# A nanobody against a Bacteroidota HMA domain

The starting design is a nanobody (VHH) that lays its CDR3 loop across a helix and a neighbouring strand of its target, an HMA domain-containing protein from Bacteroidota. None of the binders described here has been made or assayed; their structures and binding effects are all predictions.

Target sequence: MSHHVYKEEYVLVFRTNVKNKRHVKSISPLLDGHTSIIKWNIDLGDIDNVLRIEATQPECAPVIALLQQAGYACEELTD

Starting nanobody: QVQLVESGGGLVQTGDSLRLSCAASGRTEIINIMGWFRQAPGKERELVAAIERDSGSTYYADFAKGRFTISRDNAKNMLYLRMSSLKPEDTAVYYCAAKRSGNEYYEDEFMKYWGQGTQVTVSS

In silico complex, binder last:
């Protein structure tokens, strides 16, 4: 594994209903455990509670499935 | 996936300064926020300071403001804590910690990776 040659290739952006600290705590193990996710952040001040993911793969469906498994709404923002 | 190793602790006197270092290795590209925590005997581990790796934005616990400075060197994967005007109350094991999320929650329960700790002892 080489962290020096690894580049962010994709930024994935989602609308969610992750609204507070407790919700962030509940999804953290799921996002932190996913090998295709590099970094993530949720803008809790945004009305859409935007989840931003830097990932090695372009597919949004696995991220949507992770949030849905935890009981949260998640849909791709294509802006 | 990430290893953190602290160094620079030791025995110092009240009023002294000390610089702690933390070397990060492994998949360091996944680190979004790093921080220093401390745990005195019989007390809960508490945040000292945190820094957002990309922006350099910092957060300090109240007891650290004006006395401690957190900084990082992303090229070397290093985190630093410069502590000045040390007091006996600062005696603790100091831990380096890191997390993958960018959310500004700095409690230890949000940190994913931890170092082994380095002892700082401040005598009167």
């Amino acid at each position: 594994m080489s962290h020096h040659v690894y580049k962010e290739e994709y930024v994935l952006v989602f609308r969610t209903n992750v609204k507070n600290k407790r919700h962030v705590k509940s999804i953290s193990p799921l996002l932190d455990g996913h090998t295709s996710i590099i970094k993530w952040n949720i803008d809790l001040g945004d009305i859409d509670n935007v989840l931003r993911i830097e990932a090695t793969q372009p597919e949004c469906a696995p991220v949507i499935a992770l949030l849905q498994q935890a009981g949260y709404a998640c849909e791709e923002l294509t802006d | 996936q990430v290893q953190l190793v602290e160094s620079g602790g030791g025995l110092v006197q009240t009023g002294d300064s000390l610089r702690l270092s933390c070397a990060a290795s492994g998949r360091t590209e996944i680190i979004n926020i790093m921080g220093w925590f401390r745990q005195a005997p019989g007390k809960e581990r508490e945040l000292v300071a945190a820094i957002e790796r990309d922006s350099g934005s910092t957060y300090y616990a109240d007891f650290a403001k004006g006395r401690f400075t957190i900084s990082r060197d992303n090229a070397k994967n290093m985190l630093y804590l410069r502590m000045s005007s040390l007091k006996p109350e600062d005696t603790a094991v100091y831990y380096c910690a890191a997390k993958r999320s960018g959310n500004e929650y700095y409690e230890d329960e949000f940190m994913k990776y931890w170092g082994q700790g380095t002892q700082v002892t401040v005598s009167s």

Residues are numbered sequentially along each chain, not by an antibody scheme. Along the target's strand, binder S101 rests on W40, G102 pairs with the W40 backbone, and N103 hydrogen-bonds to the I42 backbone. From CDR1, I30 and N32 lean on target I38 and K39, while D54 of CDR2 forms a salt bridge with K39.

On the helix, binder Y105, E107, E109 and F110 gather around target K21, V24 and K25. Binder R100 and K112 both meet target D32, with R100 also bonding to the backbone there.

## S101→A

S101→A is predicted to diminish binding, so the starting design remains the current lead. The binder's serine lies against target W40, whereas the alanine candidate cannot be placed reliably on the target. Only a hydroxyl is removed, and the original contact does not explain why that matters.

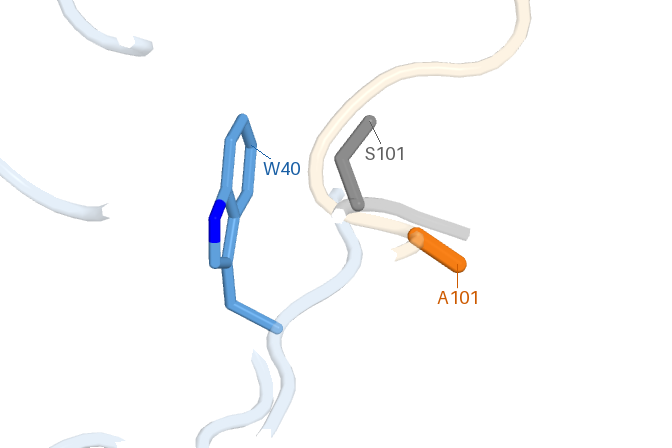
S101→A overlaid on the earlier pose beside target W40, with the old side chain in gray, the new one in orange and the target in blue. Only one of the repeated predictions is pictured each time, with dashes for its possible hydrogen bonds; the discussion ignores those that don't recur across predictions.

## K112→R

With K112→R, the nanobody is more likely to bind, by the model, and this candidate becomes the current lead. Lysine merely rests against target D32, while arginine forms a salt bridge with it. The longer reach and broad guanidinium group of arginine probably meet the carboxylate more easily.

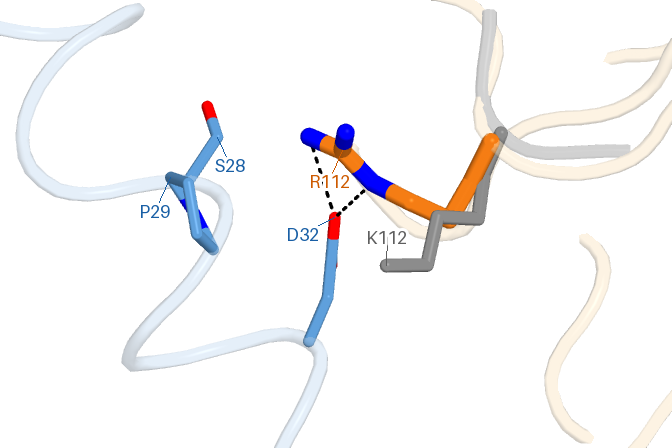
K112→R with target S28, P29 and D32.

## N103→Q

The mutation N103→Q is predicted to diminish binding and is not kept. Asparagine touches target N41 and hydrogen-bonds to the I42 backbone; glutamine does both and also presses against I42. These contacts do not account for the loss, although a longer side chain may cost more to hold in place.

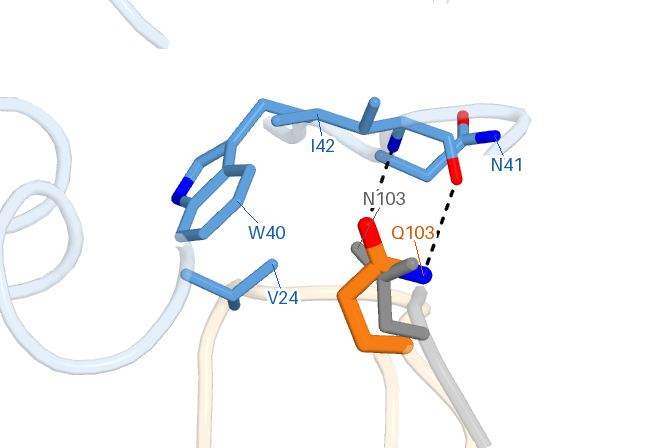
N103→Q among target V24, W40, N41 and I42.

## F110→H

By the model, F110→H leaves the nanobody far less likely to bind, and phenylalanine stays. Its ring covers target K21, V24 and K25, but with histidine no dependable arrangement of the complex emerges. Valine and the hydrocarbon stems of the lysines offer a greasy surface, which presumably suits a smaller, polar ring poorly.

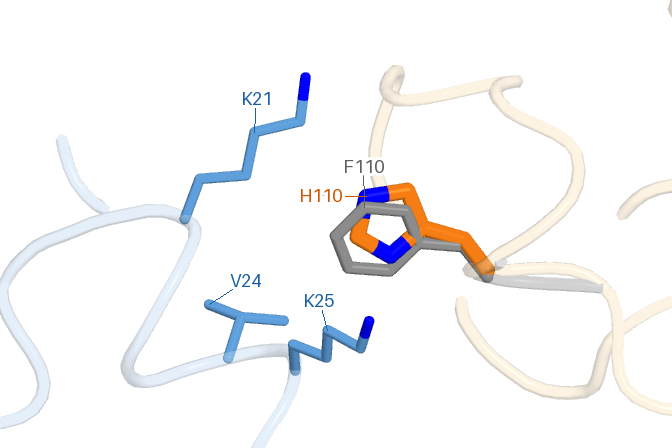
F110→H superimposed on the earlier pose, with target K21, V24 and K25.

## S101→T, G102→Y and Y105→V

Together, S101→T, G102→Y and Y105→V are predicted to diminish binding sharply, and all are dropped. In the current lead, S101 and G102 engage target W40, while Y105 lies over target K21, V24 and L44. The candidate has no trustworthy placement. Crowding at the strand and lost coverage of the helix are both plausible, but cannot be separated here.

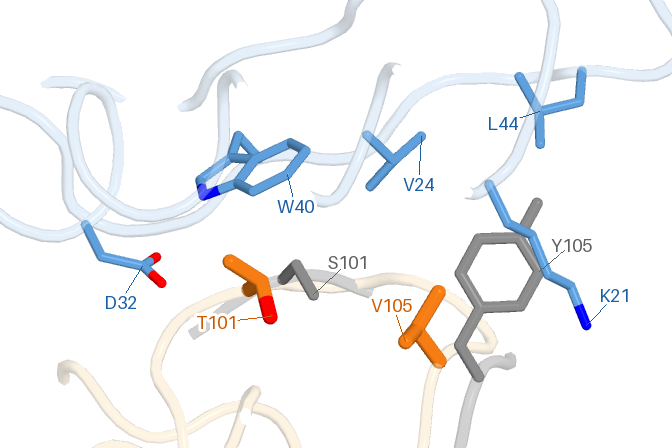
S101→T and Y105→V with target K21, V24, D32, W40 and L44.

## Y105→L

Y105→L alone makes binding much less likely, by the model, and is rejected. Tyrosine spans target K21, V24 and L44, whereas the leucine candidate's position on the target is uncertain. Hydrophobicity by itself therefore seems insufficient: the reach, flat ring or hydroxyl of tyrosine may be needed.

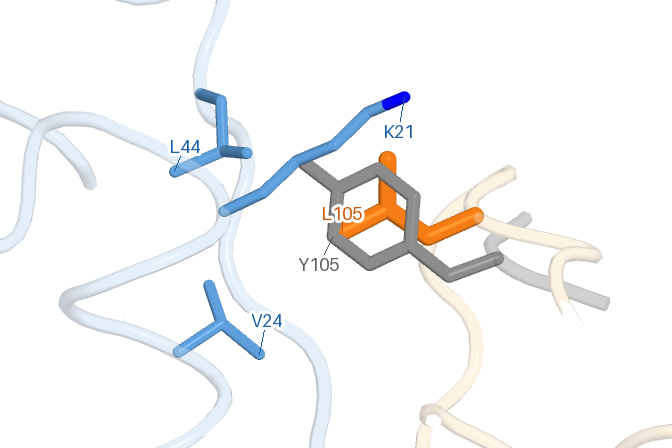
Y105→L next to target K21, V24 and L44.

## R100→K

R100→K is predicted to boost binding greatly and joins R112 in the current lead. Arginine hydrogen-bonds to the target backbone at D32, I37 and I38; lysine bonds at D32, H34 and I37 and still rests on D32. Elsewhere, binder Y105 loses touch with target L44.

Backbone carbonyls at the end of a helix often welcome a positive charge. A reasonable inference is that the compact ammonium group of lysine fits this turn better than a wide guanidinium.

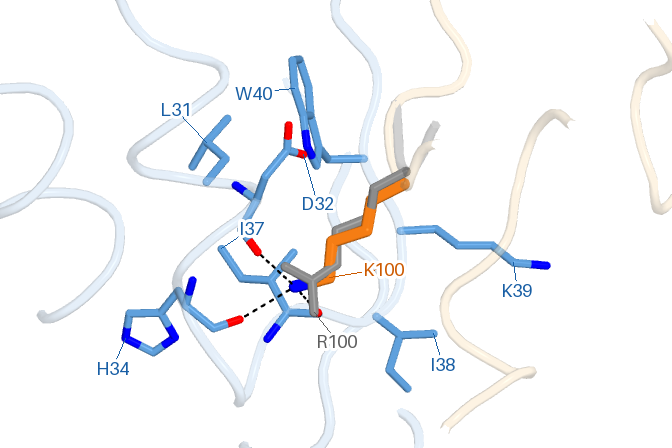
R100→K with target residues including D32, H34, I37 and I38.

## I30→L, K100→R and G102→S

A candidate carrying I30→L, K100→R and G102→S is far less likely to bind, by the model, and is discarded. Beforehand, I30 touches target I38, K100 grips the backbone around target H34, and G102 pairs with target W40; afterwards, no reliable complex is obtained. Undoing the favourable lysine probably contributes, though the other mutations may share the cost.

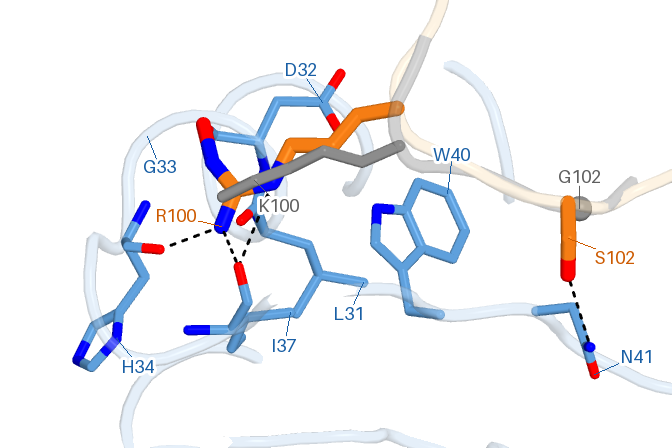
K100→R and G102→S near target D32, H34, I37, W40 and N41.

## E52→D, R53→W and M111→F

The combination of E52→D, R53→W and M111→F is predicted to boost binding, and all three enter the current lead. None of these binder positions, in CDR2 and CDR3, keeps a lasting contact with the target before or after. Binder I31, however, gains a backbone hydrogen bond to target K39. The benefit may come indirectly, through the way the loops settle, and no single mutation can be credited.

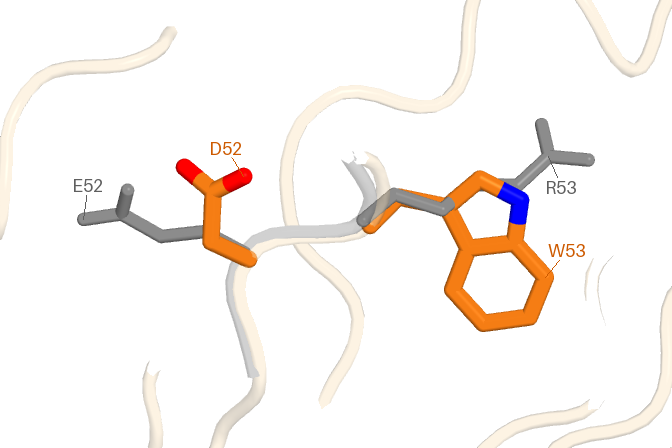
R53→W and E52→D, with no target residue near enough to be drawn.

## G102→M, Y105→W and E107→Y

With G102→M, Y105→W and E107→Y, binding is less likely, by the model, so the current lead stands. Methionine keeps the backbone bond to target W40 and reaches K39, and tryptophan adds target L44 to K21 and V24. Y107, however, only grazes target K21, where glutamate forms a salt bridge.

Binder N32 and F110 gain contacts, while I31 loses its bond to target K39 and K100 its hold on target I38 and W40. The added packing apparently fails to repay what is disrupted.

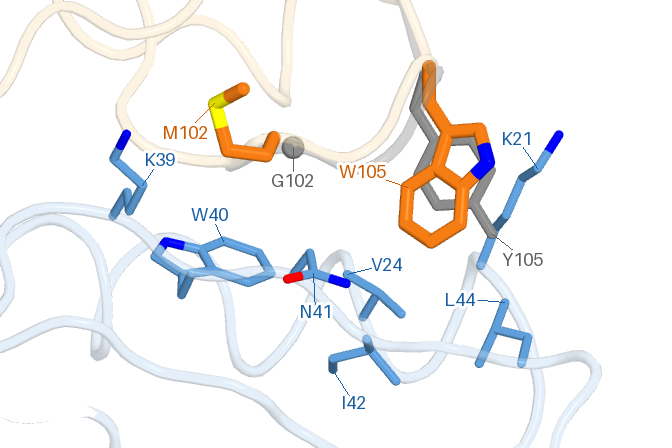
Y105→W and G102→M with target K21, V24, K39, W40 and L44.

## G102→R

G102→R is predicted to diminish binding severely and is not adopted. The backbone bond to target W40 survives, but the binder's adjacent N103 loses both its contact with target N41 and its hydrogen bond to I42. A large side chain here seems to unseat the next residue from the strand.

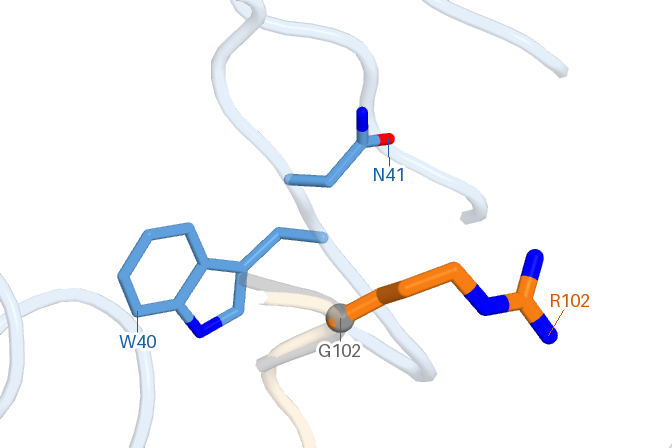
G102→R beside target W40 and N41.

## R27→Y, E109→F and F110→L

By the model, R27→Y, E109→F and F110→L make the nanobody much less likely to bind, and none is retained. Binder position 27 trades a hydrogen bond to the target's T35 backbone for contact with Y6. F109 still lies on target K25 but cannot form the glutamate's salt bridge. L110 only brushes target V24, S28 and D32, where phenylalanine covers K21, V24 and K25.

Binder Y105 and R112 gain contacts, and K100 loses its bond to target H34. A looser grip on the helix is a likely part of the combined cost.

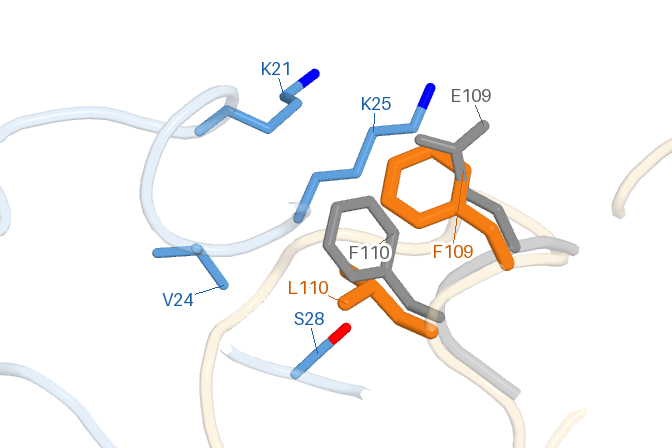
F110→L and E109→F with target K21, V24, K25 and S28.

## Y105→R

Y105→R is predicted to diminish binding greatly, so tyrosine remains. Arginine still touches target K21 and hydrogen-bonds to its backbone, but leaves V24. Binder E107 loses its salt bridge with K21, and F110 its contact with that residue, although E29 and F110 gain contacts elsewhere. A positive charge probably sits badly among the target's lysines and disturbs its neighbours.

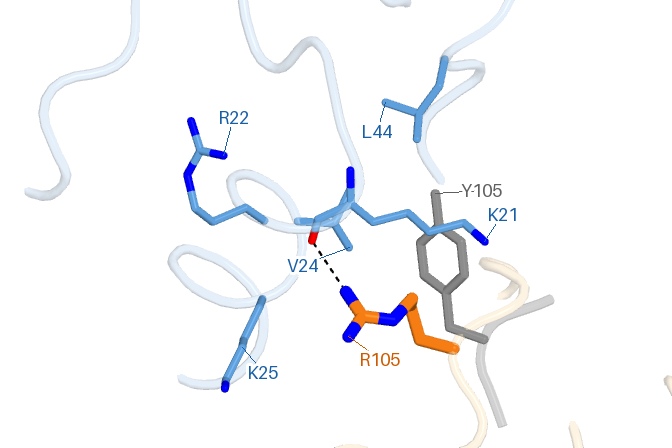
Y105→R facing target K21, R22, V24, K25 and L44.

## G102→N

The G102→N candidate is less likely to bind, by the model, and is set aside. Asparagine makes the same backbone bond to target W40 as glycine, so the contacts offer no explanation. Glycine may simply accommodate the loop's shape, or its close approach to the strand, more comfortably.

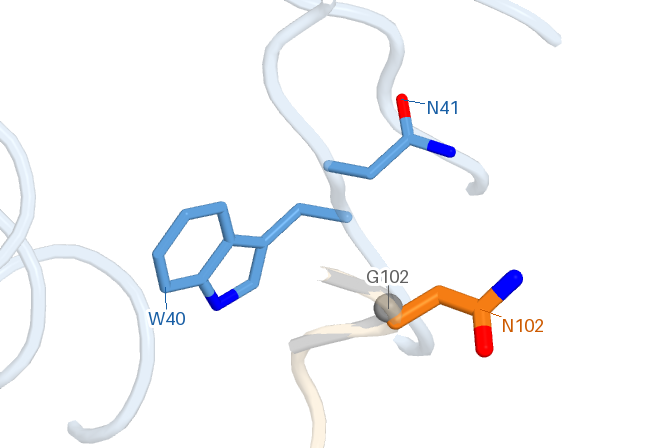
G102→N alongside target W40 and N41.

## R27→N, K100→N and E107→L

Combining R27→N, K100→N and E107→L is predicted to diminish binding steeply, and the current lead is unchanged. R27 bonds to the target's T35 backbone, K100 nestles among target D32, H34, I37 and I38, and E107 pairs with target K21. With these charged side chains replaced by neutral ones, no credible binding position is found. The share of each mutation is unknown.

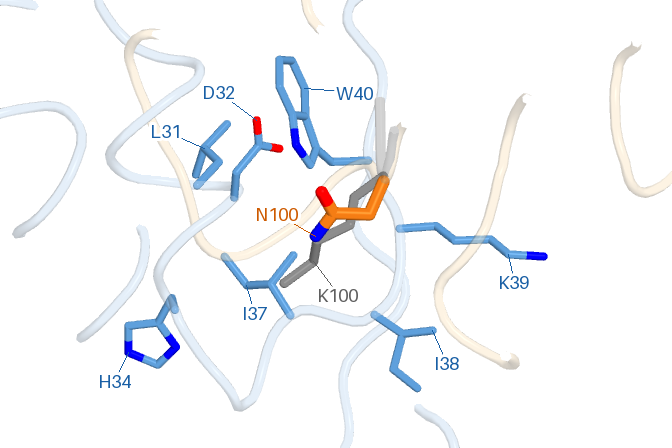
K100→N overlaid on the earlier pose, with target D32, H34, I37, I38 and W40.

## D54→L, S101→G and Y105→L

After D54→L, S101→G and Y105→L, the nanobody is far less likely to bind, by the model, and the mutations go no further. The D54 salt bridge to target K39 disappears, and G101 only skims target D32 and W40, where serine rests on W40. Binder N103 exchanges its packing against target N41 for a backbone hydrogen bond. L105 still covers target K21 and V24, although its earlier result alone suggests that it may contribute to the loss.

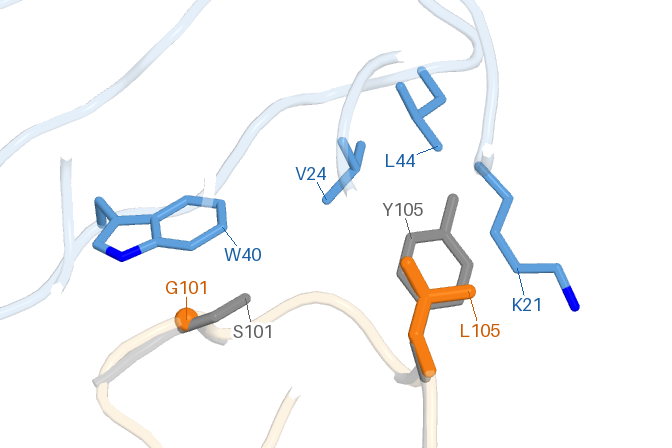
Y105→L and S101→G with target K21, V24, W40 and L44.

## N32→G, D52→E and K100→R

N32→G, D52→E and K100→R are jointly predicted to diminish binding by a wide margin and are not carried forward. Binder G32 retains little of the asparagine's contact with target K39, and position 52 still has no steady partner. R100 keeps the hydrogen bonds to target D32, H34 and I37, but loses the packing against I37 and I38 and the backbone pairing with W40. This is consistent with lysine's advantage lying in its overall fit, though the effect is not isolated here.

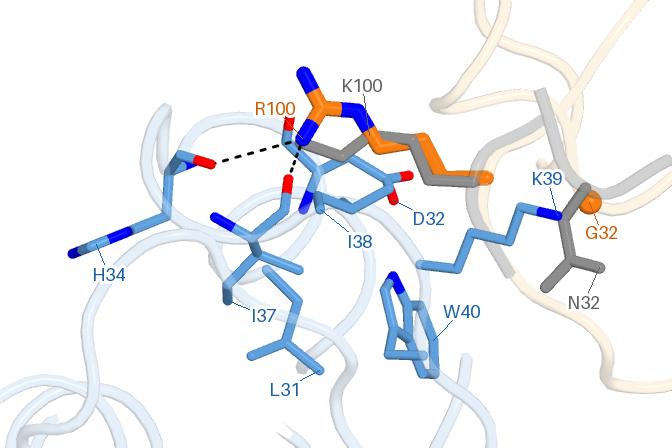
K100→R and N32→G with target D32, H34, I37, I38, K39 and W40.

## S101→A, N103→G and E107→Q

S101→A, N103→G and E107→Q give a candidate that is less likely to bind, by the model, and the current lead is kept. Alanine rests on target W40 as serine does. G103 makes a backbone hydrogen bond to target N41 but gives up the bond to I42, and Q107 has only a faint contact with target K21 in place of a salt bridge. New contacts from binder Y105 to target I42 and L44, and from F110 to target S28, apparently do not compensate.

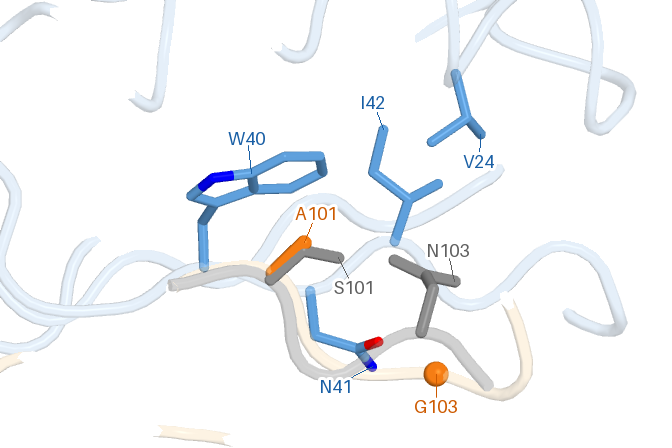
N103→G and S101→A among target V24, W40, N41 and I42.

## The design with E52→D, R53→W, R100→K, M111→F and K112→R

The best design overall carries these five mutations. By the model, it is far more likely to bind than the starting nanobody, and its interface is predicted with confidence.

Final nanobody: QVQLVESGGGLVQTGDSLRLSCAASGRTEIINIMGWFRQAPGKERELVAAIDWDSGSTYYADFAKGRFTISRDNAKNMLYLRMSSLKPEDTAVYYCAAKKSGNEYYEDEFFRYWGQGTQVTVSS

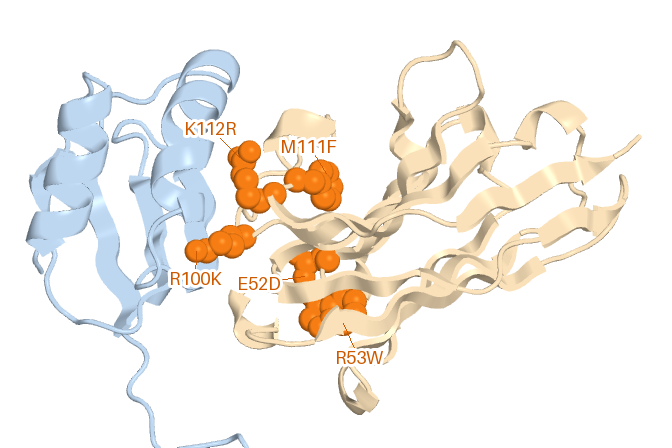
The whole final complex, with the target in pale blue, the binder in pale orange and the side chains that differ from the start as orange spheres.

The predictions favour a binder whose CDR3 holds both the helix and the strand. Near target D32, they prefer lysine at binder position 100, for the backbone turn, and arginine at 112, for the carboxylate, so these two positive side chains are not interchangeable. Along the strand they favour the compact run of binder S101, G102 and N103, supported by CDR1 against target I38 and K39. On the helix they favour binder Y105 and F110, whose aromatic rings cover target V24 and the nearby lysine stems.

Acidic residues at binder positions 54, 107 and 109 complement target K39, K21 and K25, respectively, although the evidence for them, as for binder D52, W53 and F111, comes only from grouped mutations. The changes to avoid, on these predictions, are adding a side chain at 102, lengthening 103, placing an aliphatic or positive residue at 105, putting a polar ring at 110, and removing the charges that face the target's lysines.